A single tryptophan on a strand of the target sits at the center of this binding site, where both a helix and a strand of the binder meet it. The target is a DUF7848 domain-containing protein from Streptomyces, and its partner is a 92-residue minibinder. All structures here, and the effect of every mutation, are computed rather than measured.

Target sequence: MVAGAAWVLAEQTGEGVPRGIFRTVCLTCGAESGVVRDESVGVERWALTHTGAVPGHRVFRLVSEWFLRVDPGPGNPLLELEREVGE

Starting binder: SMRLDDVRPKLAKVIMQFASALLESGGDEEAIRRAREQAERDLEEVMREALRENGLSADNVSVEVRVEGNSIIVEIKQPNFEIYIKLRVPAN

This is the structural model for those sequences.
Amino acid sequence: MVAGAAWVLAEQTGEGVPRGIFRTVCLTCGAESGVVRDESVGVERWALTHTGAVPGHRVFRLVSEWFLRVDPGPGNPLLELEREVGE
Amino acid sequence: SMRLDDVRPKLAKVIMQFASALLESGGDEEAIRRAREQAERDLEEVMREALRENGLSADNVSVEVRVEGNSIIVEIKQPNFEIYIKLRVPAN
């Protein structure tokens, strides 16, 4: 661990980590979509389809989970090392 | 129509700013409260702007930000939808 080093938070987009995990819940009846990874479009379409089938069910909760990571920031010695190796 | 993926970068930026402030706070309750309130205001404006850009009503948007364990919870509520976001913050 580098004491006093600058760090920043970034969105985790690494291999094997989903961009996000998504599901939606109808707030009228409690019905749920399935869980999808990476993109929310499938659960958004599920909600539209649900309303199409039951027009009175129009409000949904979109539940998502996102993942963060810690990267070296400006002034952190590790930032220069990573640039030299990764370039 | 508005999609979560289209607004996500702006939401993520504000949430990461809050996460950074939380990490820097050292547990100072007043600093955390101020950072939470600022994040709530900033997220509200991001959502209102996104709604307007998509021709949707930006009225009655409310945002709550809270910390549960090592996760940041964001709830965005509007008469026509709710968005719940859980962000896992790396272990310190």

That tryptophan is Trp66. In the starting model, binder strand 3 runs alongside the strand that carries it, with Glu82, Tyr84, Lys86 and Arg88 making backbone hydrogen bonds to the target between Phe60 and Leu68. Binder helix 1 covers the neighboring surface, from target Phe22 to Leu9. Each trial places one mutation in the reference, meaning the best design so far.

Trial 1 is R8V, in helix 1, and its predicted effect on binding is negative. Binder Arg8 forms a salt bridge with target Glu11, hydrogen-bonds to the backbone of target Arg19 despite their like charges, and rests against Arg19 and Trp66. A short, nonpolar valine cannot supply those polar interactions, which may be why the mutant has no reliable placement on the target. Arg8 stays.

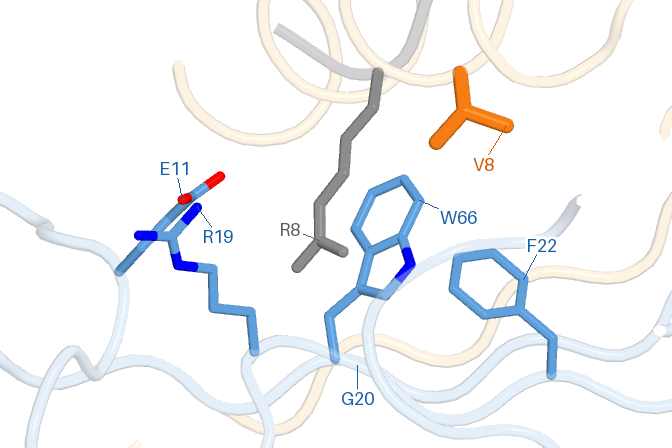
R8V, with the old side chain in gray, the new one in orange, and target Glu11, Arg19, Gly20, Phe22 and Trp66 in blue. The close-ups each come from a single predicted structure, whose polar contacts are dashed; the text follows the consensus of the predictions, so the two can differ.

In trial 2, R3S, placed in the loop before helix 1, shifts predicted binding favorably. Binder Arg3 only grazes target Val41 and Glu44, whereas serine hydrogen-bonds to Glu44. Binder Asp5 also settles against target Glu39 and Ser40, gaining a backbone hydrogen bond to the latter. A small, well-placed hydroxyl seems more useful than a long, charged side chain that forms no salt bridge. R3S joins the reference.

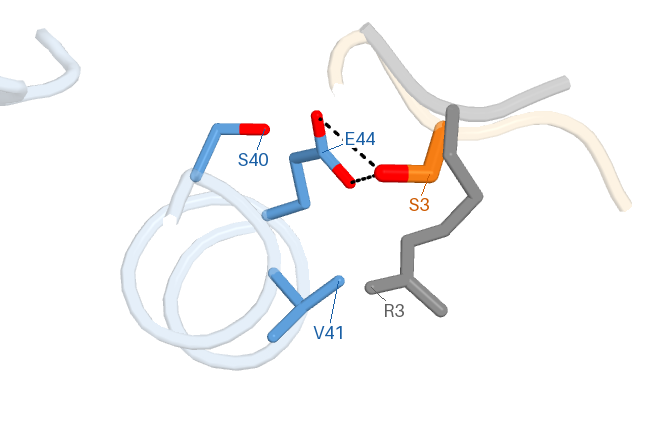
R3S beside target Ser40, Val41 and Glu44.

Trial 3 compares I85Y with the reference, and the computed outcome is strongly negative for binding. Binder Ile85 projects from strand 3 onto target Trp66. With tyrosine there, no dependable complex emerges, so its contacts cannot be read. One plausible reading is that the space is closely fitted to isoleucine, which is retained.

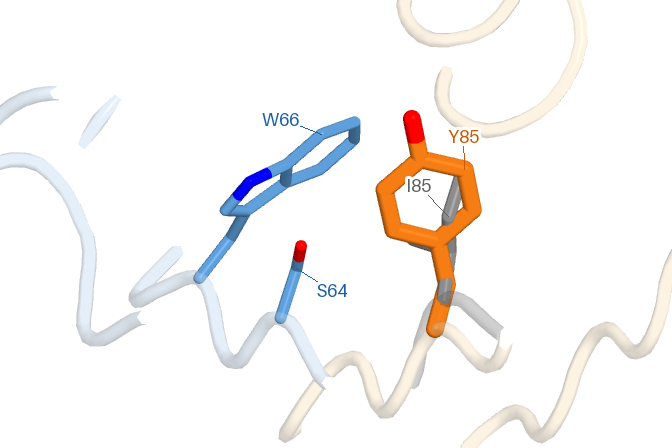
I85Y with target Ser64 and Trp66.

The predicted effect of R8Y, in trial 4, is strongly negative. Tyrosine could in principle lie against target Trp66 as arginine does, but it has no positive charge to offer target Glu11. The binder's position becomes uncertain, suggesting that a ring and a hydroxyl are poor substitutes for arginine's set of contacts. The mutation is dropped.

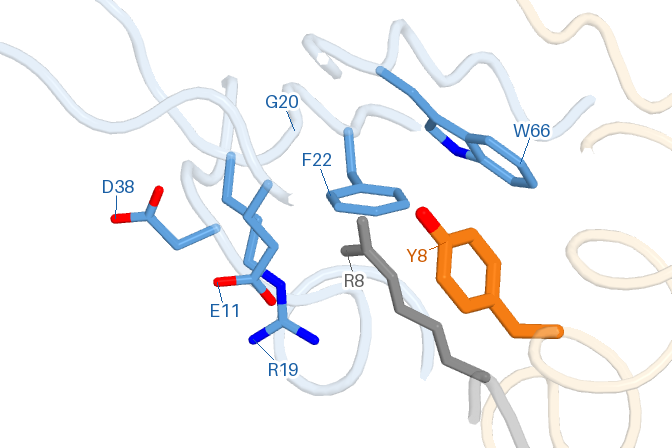
R8Y among target Glu11, Arg19, Phe22, Asp38 and Trp66.

When trial 5 places A12M in helix 1 of the reference, modelled binding improves. Binder Ala12 touches only Trp66 on the target. Methionine keeps that contact and extends to target Glu11 and Leu68, so its flexible, largely nonpolar chain probably fills space that a methyl group leaves open. The reference now carries R3S+A12M.

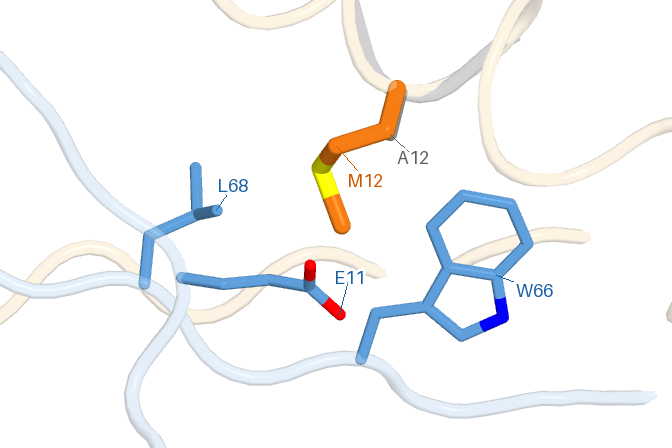
A12M next to target Glu11, Trp66 and Leu68.

Trial 6 sets L87M against that reference, and the computed outcome is flat. On binder strand 3, Leu87 lies against target Trp66 and Leu68, and methionine adds Phe67. Elsewhere, binder Ile15 gains contact with Trp66 while binder Met12 loses Leu68. This looks like a redistribution of hydrophobic packing without net benefit, and leucine stays.

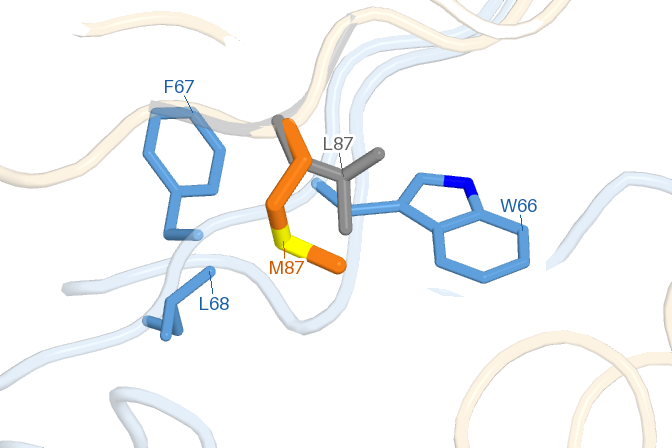
L87M with target Trp66, Phe67 and Leu68.

In trial 7, the predicted effect of K86R on binding is neutral. Either residue joins binder strand 3 to target Ser64 and Trp66 through backbone hydrogen bonds, and arginine also leans on target Glu65. With both charge and strand pairing preserved, the extra contact apparently matters little. The reference keeps Lys86.

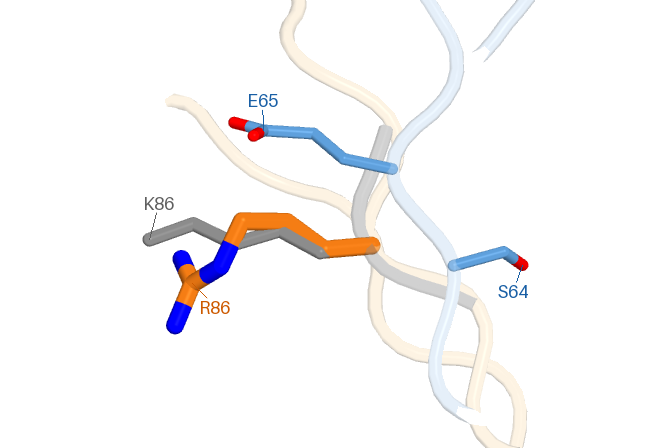
K86R alongside target Ser64 and Glu65.

I85F, introduced in trial 8, shifts predicted binding sharply for the worse. Where isoleucine sits against target Trp66, phenylalanine leaves the binder without a trustworthy bound arrangement. Since phenylalanine is tyrosine without the hydroxyl, the bulky ring they share is the likelier problem in both cases. Ile85 remains.

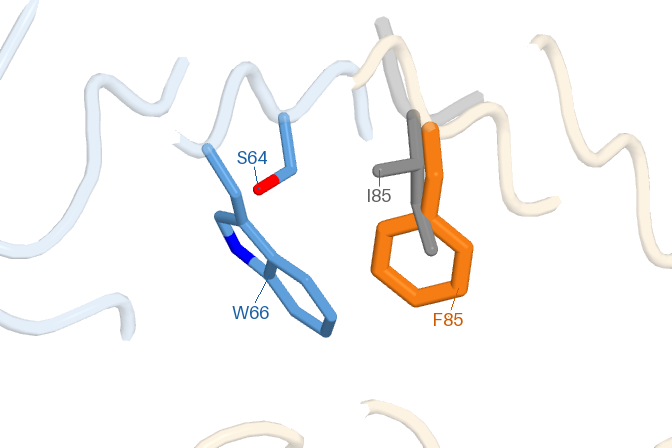
I85F near target Ser64 and Trp66.

Trial 9 returns to I85Y, now against a reference containing Met12, and the computed outcome is again strongly negative. Isoleucine's contact with target Trp66 once more gives way to an unresolved complex. The added packing from binder Met12 evidently does not compensate, and tyrosine is set aside.

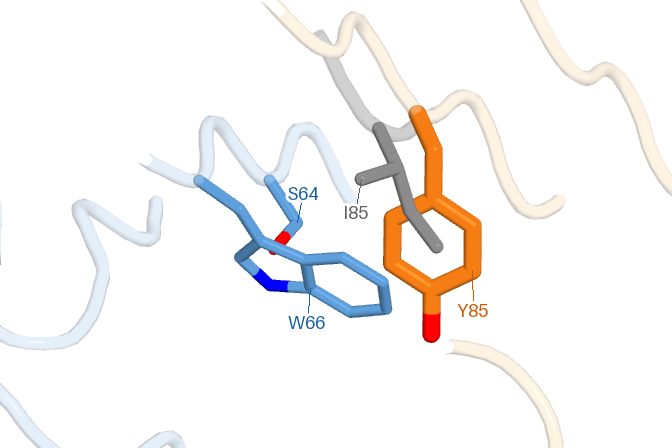
I85Y shown with Ser64 and Trp66 of the target.

The effect of R88M, in trial 10, is predicted to be neutral. Methionine gives up the salt bridge from binder strand 3 to target Glu65, but preserves the packing against target Phe67 and the backbone bonds to Trp66 and Leu68. Binder Asn80 also gains a backbone bond with target Phe60. The salt bridge therefore seems dispensable, or its loss is offset. Arg88 is kept.

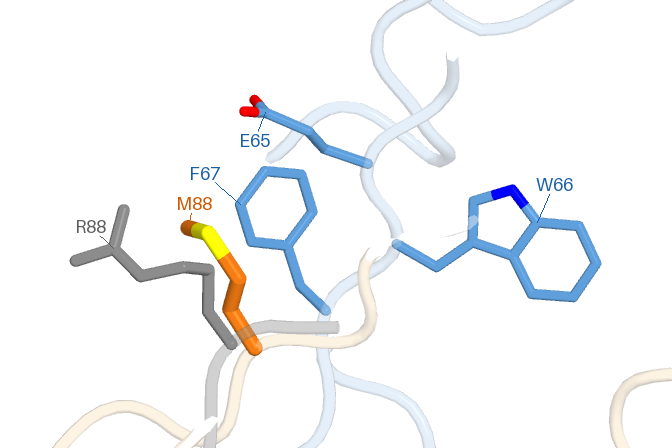
R88M beside target Glu65, Trp66 and Phe67.

In trial 11, placing M16F in helix 1 leaves modelled binding about where it was. Binder Met16 already covers target Leu9, Ala10 and Leu68, and phenylalanine covers the same residues plus Glu11. This mostly nonpolar patch appears to accept either a flexible chain or a ring. The reference is unchanged.

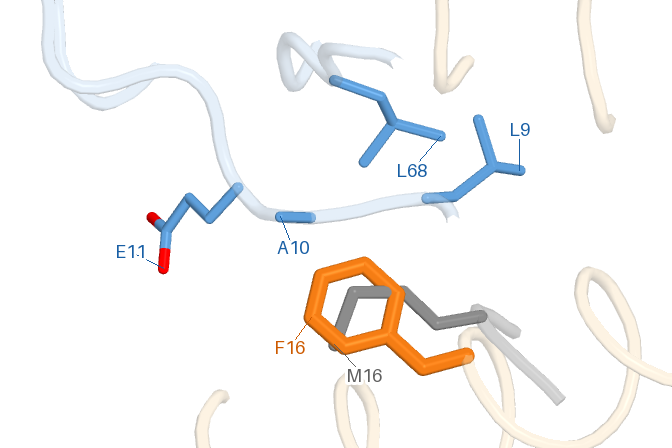
M16F with target Leu9, Ala10, Glu11 and Leu68.

Trial 12 weighs L23F against the reference, with a flat outcome for computed binding. Farther along helix 1, binder Leu23 touches target Leu9, whereas phenylalanine meets target Met1 and Trp7 instead. Trading one hydrophobic surface for another seems to be an even exchange, so Leu23 stays.

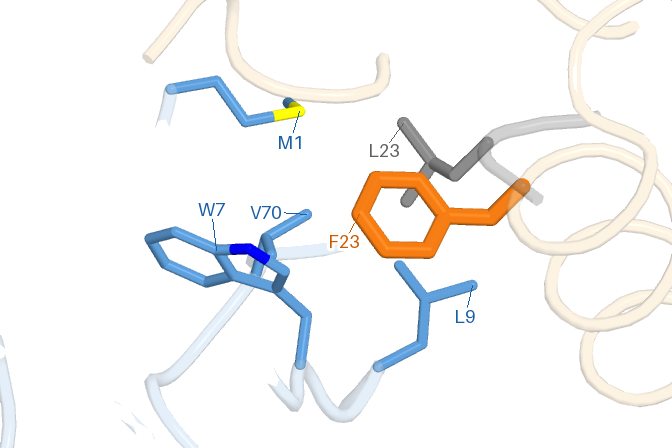
L23F among target Met1, Trp7, Leu9 and Val70.

For L4V, in trial 13, the predicted effect is neutral. Binder Leu4, at the start of helix 1, nestles against target Phe22, Leu62 and Trp66. The shorter valine reaches only Leu62, although the backbone hydrogen bond to target Glu44 survives. The contacts do not explain why the lost packing costs so little. Leucine is retained.

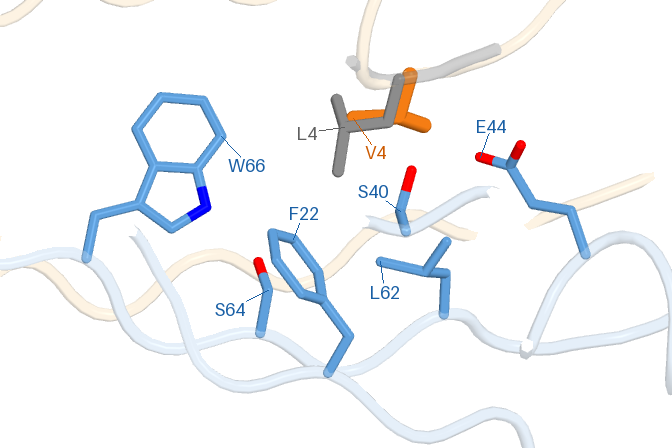
L4V with nearby target residues, including Phe22, Glu44, Leu62 and Trp66.

Trial 14 puts R8M into the reference, and predicted binding falls steeply. Methionine still touches target Trp66 but loses the salt bridge to Glu11 and the contacts with Arg19. Nearby, binder Ser3 loses its hydrogen bond to target Glu44, and binder Leu4 exchanges target Phe22 and Trp66 for Glu44. Taken with valine and tyrosine, this suggests that the position depends on arginine's charged, hydrogen-bonding tip. Arg8 stays.

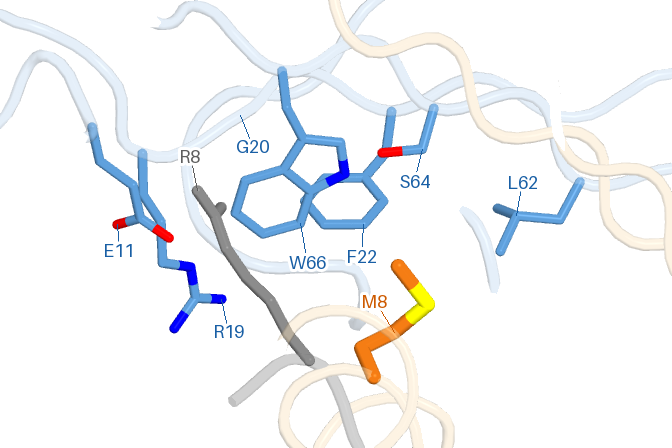
R8M amid target Glu11, Arg19, Phe22, Leu62 and Trp66.

Compared with the reference in trial 15, R88Y comes out flat for computed binding. Tyrosine replaces the salt bridge to target Glu65 with a hydrogen bond and packing, while still lying against target Phe67. Arginine, methionine and tyrosine all preserve that Phe67 contact and the backbone pairing, which probably explains the tolerance here. The mutation is not carried forward.

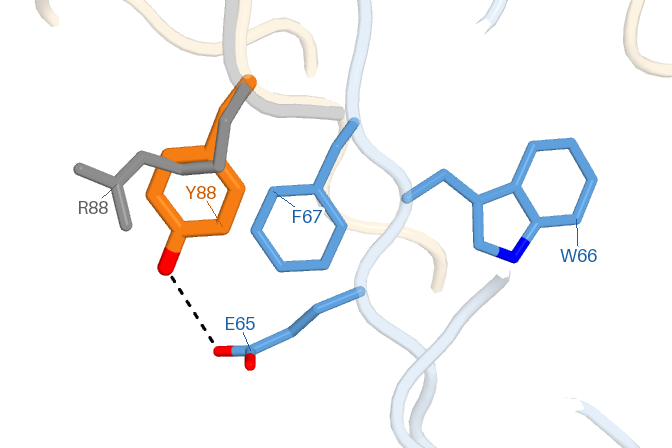
R88Y next to target Glu65, Trp66 and Phe67.

In trial 16, the predicted effect of I85V is negative. Valine still contacts target Trp66, but binder Asp5 loses a hydrogen bond to the backbone of target Val41, and binder Pro90 parts from target Arg69. Being one carbon smaller, valine may fit more loosely and alter how the binder sits. The penalty is milder than with the aromatic rings, but isoleucine remains preferred.

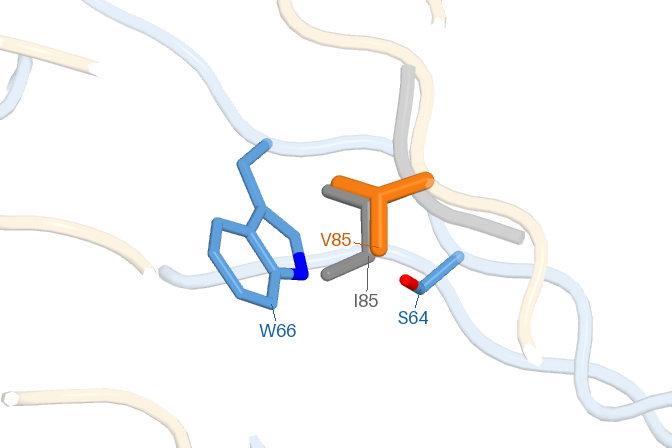
I85V beside target Ser64 and Trp66.

S20L, placed in helix 1 in trial 17, produces a large favorable shift in predicted binding. Binder Ser20 hardly reaches target Leu9, while leucine packs against it and against Val2, Ala3 and Gly4 in the target's N-terminal loop. Binder Met16 and Gln17 also gain target Val2, and binder Leu23 gains target Trp7. In exchange, binder Asp5 loses a backbone hydrogen bond to target Ser40, and binder Met12 and Pro90 lose contact with target Leu68. The broader nonpolar patch apparently far outweighs these losses, and S20L enters the reference.

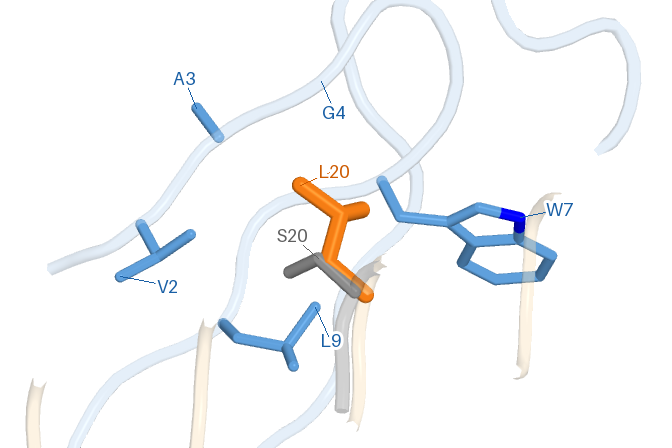
S20L with target Val2, Ala3, Gly4, Trp7 and Leu9.

Trial 18 compares I83V with the updated reference, and the computed outcome is flat. At this position in binder strand 3, both side chains merely brush target Leu62, so shortening the residue probably removes little from the interface. Ile83 is kept.

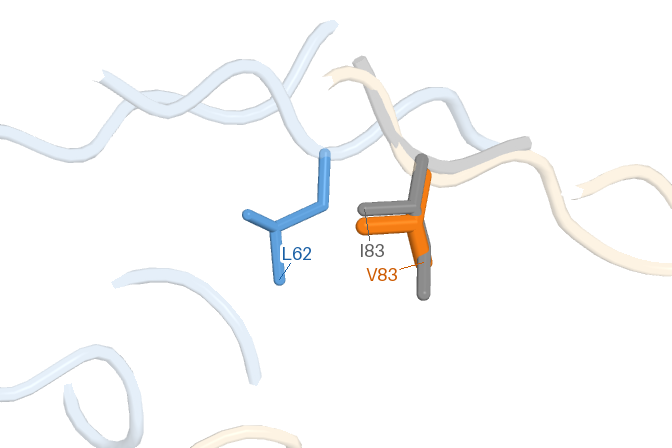
I83V near target Leu62.

The best design overall is R3S+A12M+S20L, which has a confidently modelled interface and is predicted to bind far better than the starting binder.

Final binder: SMSLDDVRPKLMKVIMQFALALLESGGDEEAIRRAREQAERDLEEVMREALRENGLSADNVSVEVRVEGNSIIVEIKQPNFEIYIKLRVPAN

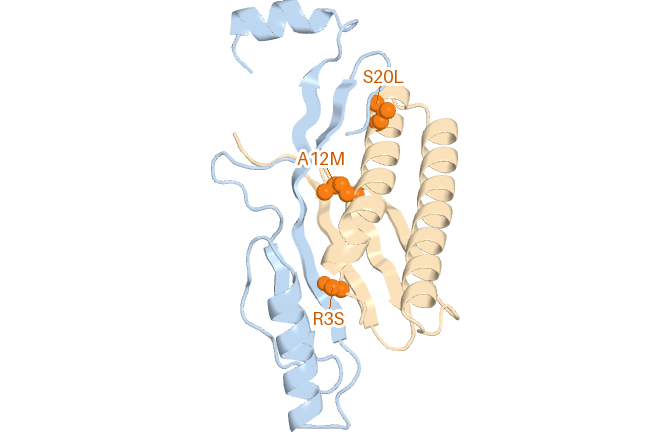
The final complex, with the target in pale blue, the binder in pale orange, and the side chains changed by R3S+A12M+S20L as orange spheres.

Against this target, the predictions favor a binder that pairs a strand with target residues Phe60 through Leu68 and surrounds Trp66 with closely fitted side chains. Binder positions 82, 84, 86 and 88 supply the backbone pairing, and the side chains tried at 86 and 88 make little difference. Binder Glu75 and Glu82 also form salt bridges with target Arg61, though their contribution is untested. The most demanding binder positions are 8, where arginine links target Glu11, Arg19 and Trp66, and 85, where isoleucine appears to have the size that suits the space beside Trp66.

Around that core, the predictions favor a small hydrogen-bond donor, serine, at binder position 3 for target Glu44, and methionine at 12 to pack over target Glu11 and Trp66. The largest predicted gain comes from leucine at 20, facing target Leu9 and the N-terminal loop. The hydrophobic swaps tried at binder positions 4, 16, 23, 83 and 87 are tolerated but offer no clear advantage. The changes to avoid are uncharged replacements for binder Arg8 and, at binder position 85, aromatic rings above all, with the smaller valine also predicted to weaken binding.